A tyrosine on a surface loop marks one end of the binding site modelled on the target, a CxxH/CxxC protein of the BA_5709 family from Bacillaceae. The starting design, a 94-residue minibinder, lay across this site with its third and fourth helices. All structures and effects described here came from calculation, and none was measured in the laboratory.

Target sequence: MKYLIDHKQKLIHKTAYAGDACRFNETPLEEREVSHSKDDIDTLIKTKGYMVCENCYHSNSFIVK

Starting binder sequence: SRIRKVISLLRKIRSMFIKSSEKSGLIKIFKIIIRVLKKYASRDLKFLSNSASMMKKSLREISSPNISKSQIAILKKEAIALTEDLIEELEKQQ

Modelled complex:
Amino acid sequence: MKYLIDHKQKLIHKTAYAGDACRFNETPLEEREVSHSKDDIDTLIKTKGYMVCENCYHSNSFIVK
Amino acid sequence: SRIRKVISLLRKIRSMFIKSSEKSGLIKIFKIIIRVLKKYASRDLKFLSNSASMMKKSLREISSPNISKSQIAILKKEAIALTEDLIEELEKQQ
Repeated sequence: MKYLIDHKQKLIHKTAYAGDACRFNETPLEEREVSHSKDDIDTLIKTKGYMVCENCYHSNSFIVK
Repeated sequence: SRIRKVISLLRKIRSMFIKSSEKSGLIKIFKIIIRVLKKYASRDLKFLSNSASMMKKSLREISSPNISKSQIAILKKEAIALTEDLIEELEKQQ
């Protein structure tokens, strides 16, 4: 799984589940990036105040039975 | 199968993104993947519709007359990452 890092909103998005509600494309291109490093994501959350995006972490089709 | 067909198309599109570095070529590839994602979207595969919307926004961004080469490279990387993860998620649906 790859992640989209939104440095402006300080949010982490799941690449395959990102959508309009995530507003990822409103962040300037230089302030967003792709990551495949779970460790880097965990560090951003623990030490830099980043949060998981509520939309893409809760809109996963596997959560809806 | 329908899922196998879309996986096959996305693998070809991924290869097209990787091989292309020019703005005009990437714009064509964005248009292709949007059509494919919309065609195969369904209630059971709603994430394809969401991804089509994300690719449409990327198409709008790359179409800007002022876009730089470094910005084009960022959009290319995002498109490849999304395409790869869509293939992975679809493989889980089988």

Each variant carried two binder mutations and was compared with the parent, the best design up to that point.

The first variant, N50→D with E89→D, underperformed in silico. Binder E89, on helix 4, had rested against target M1 and Y17 and hydrogen-bonded to the tyrosine. The shorter aspartate kept the bond but not the packing, suggesting that reach mattered. Position 50, on helix 3, only grazed the target in either form.

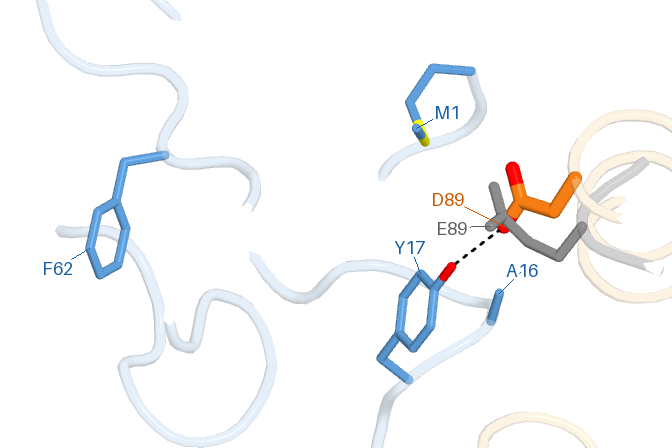
E89→D near target M1, A16 and Y17, with the old side chain in gray, the new in orange and target residues in blue. Throughout, dashed lines are the polar contacts of just the one model drawn; only those that persist from model to model count as bonds in the text.

K77→G with E89→F decreased predicted affinity. Phenylalanine lay against target Y17 and I63 but could not hydrogen-bond to the tyrosine, and binder F47 lost its own contact with that ring. Position 77 remained marginal to the interface, although glycine may have weakened helix 4.

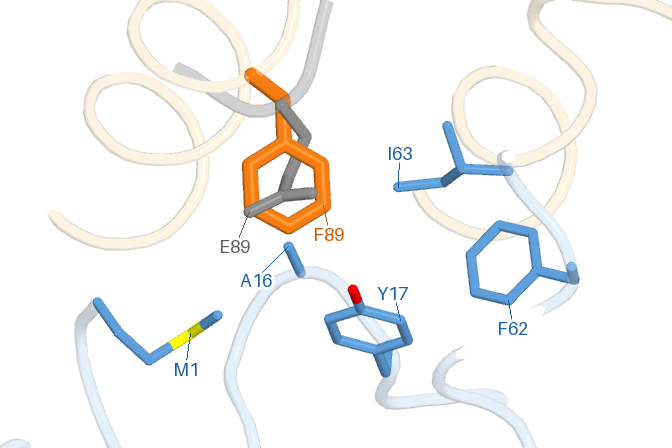
E89→F with target M1, Y17 and I63.

The calculation disfavored M54→I with K57→N, both on helix 3. Isoleucine covered target A18, G19 and F24 as methionine had. Asparagine retained the lysine's contact with target N25 but, being neutral, gave up the salt bridge to target D20, a plausible source of the decline.

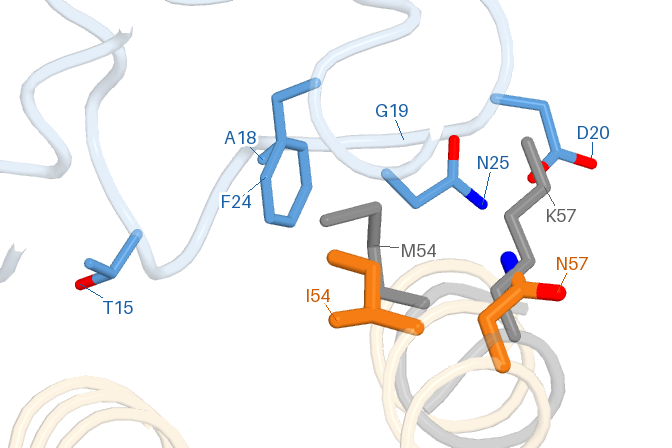
M54→I and K57→N beside target A18, G19, D20, F24 and N25.

Q71→R with D85→Y underperformed by a wide margin, and the complex could not be modelled reliably. In the parent, Q71 had met target L29 and hydrogen-bonded to target E30, while D85 had engaged both the backbone and the charged side chain of target K2. A bulky, neutral tyrosine could not reproduce that charge pairing, but either mutation may have been responsible.

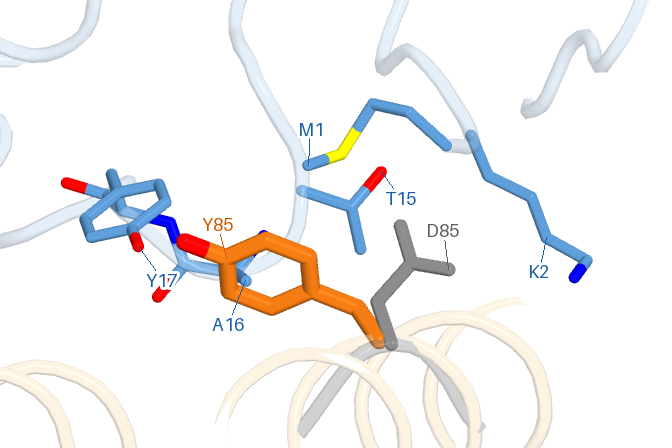
D85→Y laid onto the parent's pose, near target M1, K2 and T15.

Predicted affinity also fell with K57→Y and Q71→N. Tyrosine replaced the salt bridge to target D20 with a hydrogen bond, and the shorter asparagine stayed against target L29 without bonding to E30. Both positions thus kept their packing while losing a specific polar interaction.

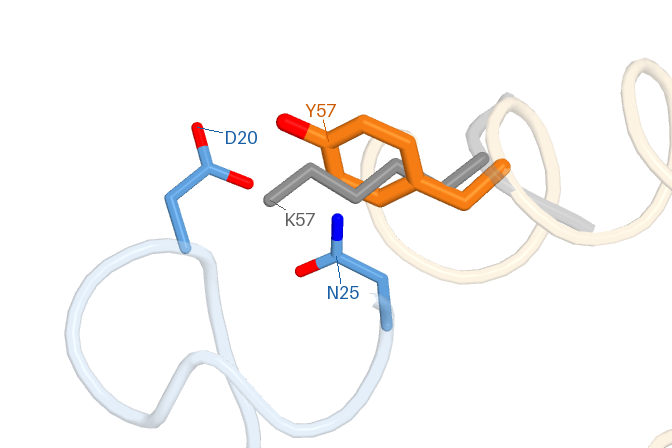
K57→Y with target D20 and N25.

K46→S with E78→Q was disfavored. Position 46 had no persistent contact before or after. Binder E78, on helix 4, had lain against target F24 and V34 and paired with target R32, whereas glutamine retained only F24. Since the two side chains are similar in size, the missing charge was a likely cause, although binder D85 also lost its salt bridge.

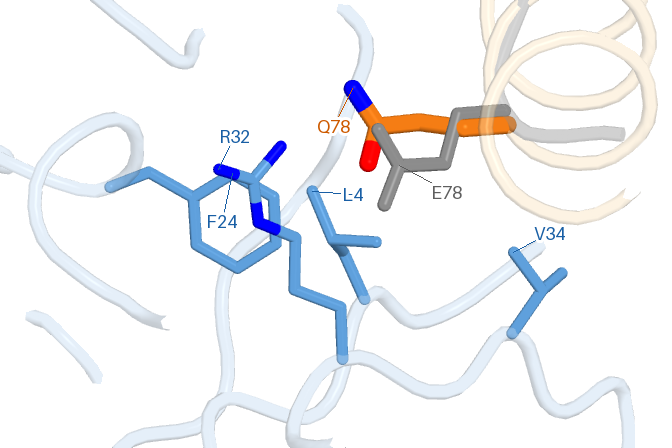
E78→Q among target F24, R32 and V34.

The variant combining S53→V and E61→N underperformed the parent. Valine lacked the hydroxyl through which S53 had bonded to target D20. Further along helix 3, E61 had hydrogen-bonded to target N25 and formed a salt bridge with R32, and the shorter, neutral asparagine preserved neither.

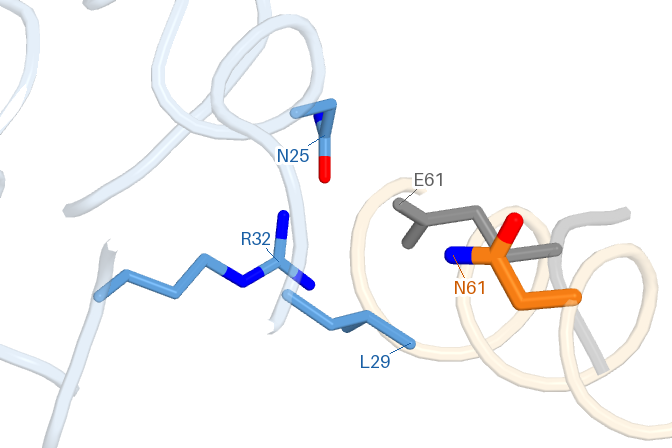
E61→N near target N25, L29 and R32.

A large drop in predicted affinity followed K57→L with S58→A. Leucine still touched target N25 but offered nothing to D20, and alanine lost the serine's faint contact with N25. The bond from binder S53 to D20 also disappeared, as did the D85 salt bridge. Leaving the target aspartate without either polar partner may explain the severity.

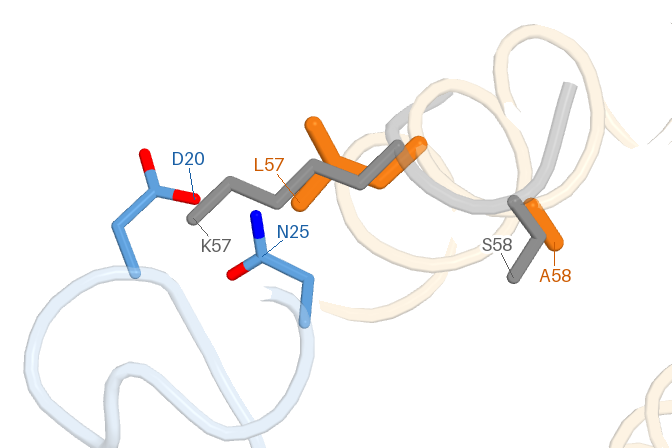
K57→L and S58→A with target D20 and N25.

E61→Q with I74→L was disfavored by the calculation. Leucine met target L29 just as isoleucine had. Glutamine reached target R32, but with a hydrogen bond in place of the salt bridge, and no longer bonded to N25. Length without charge appeared insufficient at position 61.

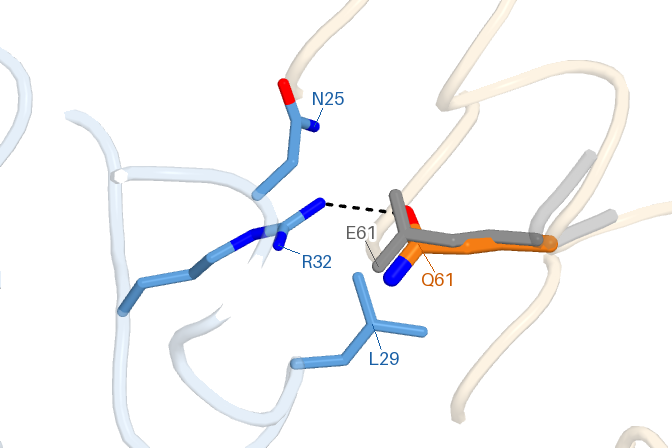
E61→Q beside target N25, L29 and R32.

Pairing S53→K with L82→I lowered predicted affinity. Lysine lay against target D20 without forming a salt bridge, and the serine's hydrogen bond was gone. On helix 4, isoleucine made weaker contact with target T15 than leucine had, while binder D85 moved into contact with that threonine.

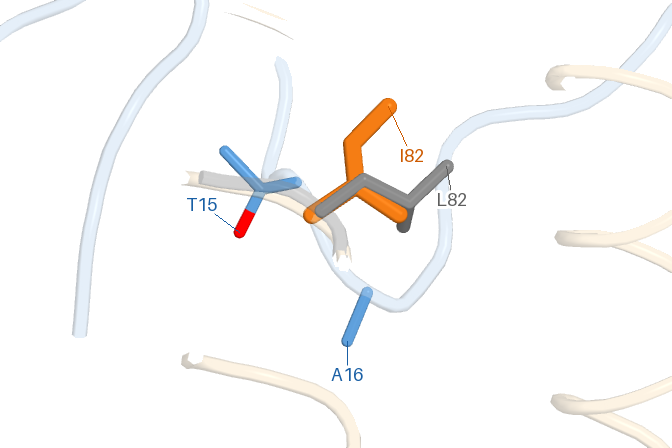
L82→I with target T15 and A16.

L82→I with D85→E outperformed the parent in silico. Here isoleucine maintained contact with target T15. Glutamate kept the backbone hydrogen bond and salt bridge to target K2 and extended its packing to T15 and A16, and binder L86 also reached A16. Broader coverage of this loop may have produced the gain, though neither mutation was tested alone. Both were carried into the new parent.

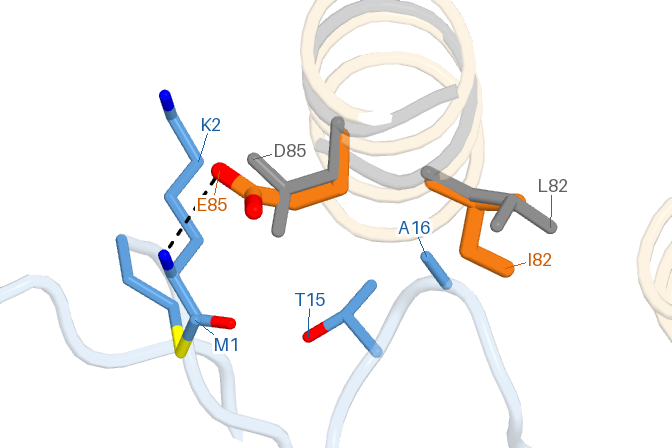
D85→E and L82→I against target M1, K2, T15 and A16.

D44→S with E89→R was strongly disfavored. Position 44, in a binder loop, remained clear of the target. Arginine still lay against target Y17 but lost the glutamate's hydrogen bond to it and the contact with A16, and binder F47 left the tyrosine. The ring's hydroxyl appeared better served by a carboxylate.

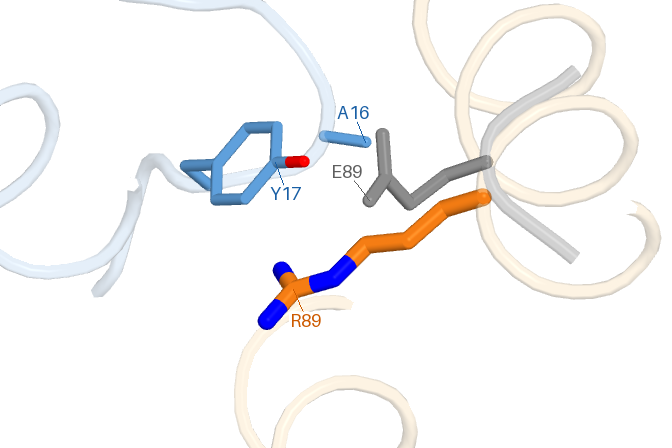
E89→R near target A16 and Y17.

Predicted affinity increased with A52→L and E85→D. The restored aspartate retained every contact the glutamate had made, so the longer side chain was not needed to reach target T15 and A16. L52, on helix 3, had no lasting target contact, although binder N50 and E61 gained packing against target Y17 and N25, respectively, and L86 left A16. Leucine might have adjusted the helix, but the contacts did not establish a cause. This variant became the parent.

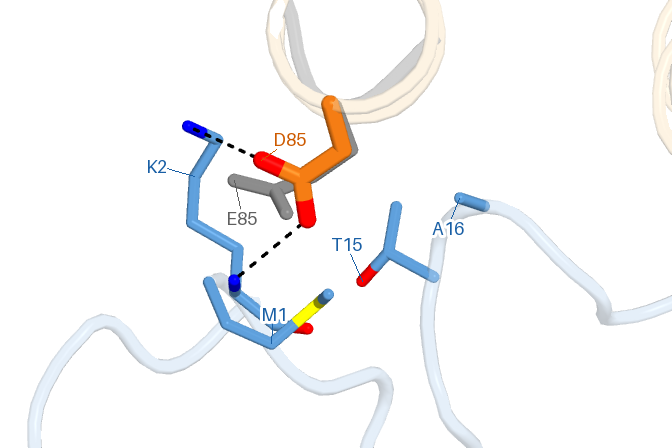
E85→D with target M1, K2, T15 and A16.

Q71→E with E78→R underperformed severely and yielded no trustworthy binding geometry. In the parent's arrangement, arginine would face target R32 in place of a salt bridge, and glutamate would face target E30 in place of a hydrogen bond. Repulsion between like charges was plausible at both positions.

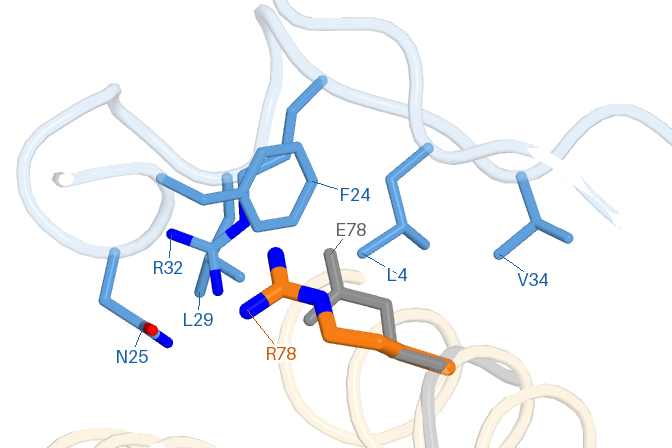
E78→R superimposed on the parent's pose, near target F24, R32 and V34.

The calculation disfavored E61→L with L75→S. Leucine at 61 settled against target L29 but abandoned N25 and R32, while the small serine at 75 lost touch with L29. The new hydrophobic contact apparently did not make up for these losses.

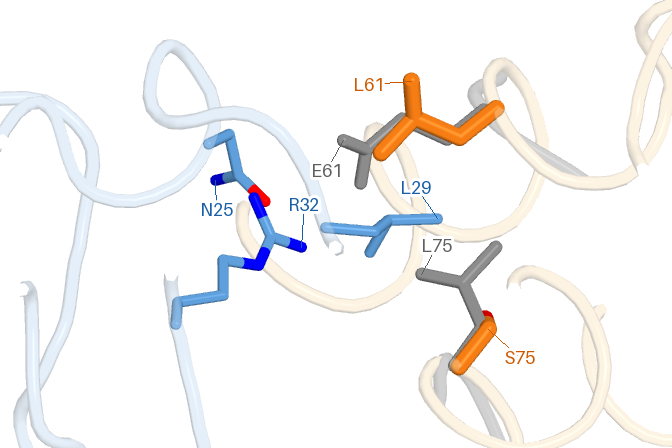
E61→L and L75→S around target N25, L29 and R32.

M54→A with E78→D sharply decreased predicted affinity, leaving the docking uncertain. Both parent side chains had met target F24. Alanine would leave the surface over target A18, G19 and F24 largely uncovered, and aspartate, despite its charge, might fall short of R32. Their separate effects could not be resolved.

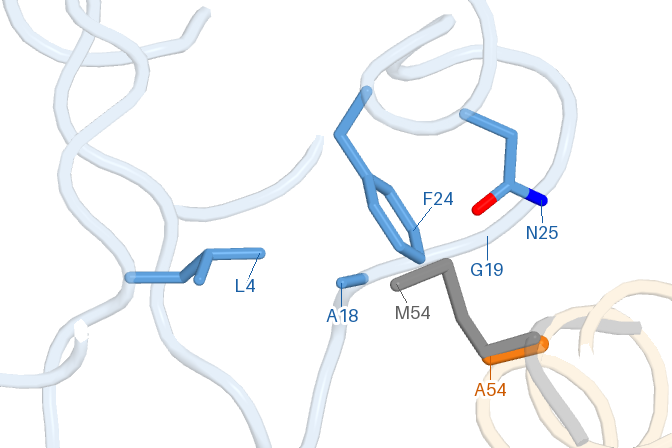
M54→A near target A18, G19 and F24.

D44→S with N50→P performed about as well as the parent in silico and was not retained. Serine brushed target V64, proline made only glancing contacts where asparagine had rested against target Y17, and binder F47 shifted from Y17 to target F62. This tolerance suggested that E89→R, rather than D44→S, had driven the decline when those two were paired.

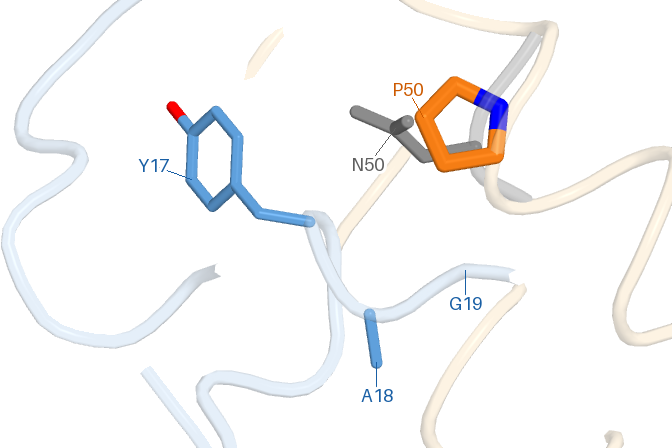
N50→P beside target Y17, A18 and G19.

The best design overall therefore differed from the start only by A52→L and L82→I, position 85 having returned to aspartate. It far outperformed the starting design in silico, and its interface was predicted with confidence. In that model, binder S51 also hydrogen-bonded to the backbone of target A16.

Final binder sequence: SRIRKVISLLRKIRSMFIKSSEKSGLIKIFKIIIRVLKKYASRDLKFLSNSLSMMKKSLREISSPNISKSQIAILKKEAIAITEDLIEELEKQQ

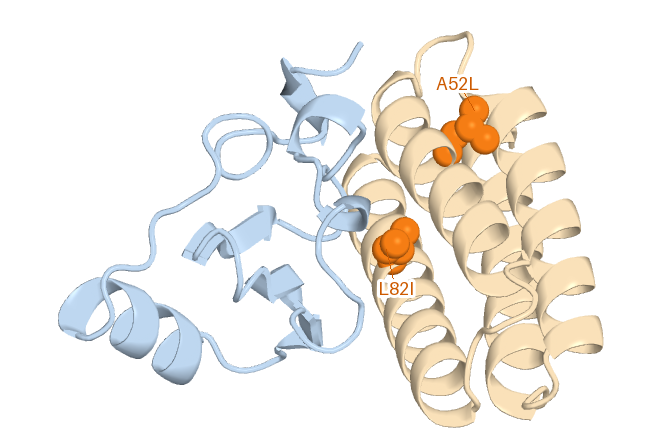
The final complex, with the target in pale blue, the binder in pale orange and side chains differing from the start as orange spheres.

For this target, the predictions favor matched charges around a modest hydrophobic patch. The binder is best served by glutamates at 61 and 78 for target R32, lysine at 57 for target D20, an acid at 85 for target K2, and glutamate at 89 for target Y17. Glutamine at 71 suits target E30. Sizeable nonpolar side chains fit at 54 over target F24, at 74 and 75 against L29, and at 82 against T15. Although the mutations were tested only in pairs, the calculations argue against neutralizing or reversing these charges, shortening the three glutamates, shrinking M54 or L75, and exchanging a polar partner for hydrophobic contact alone.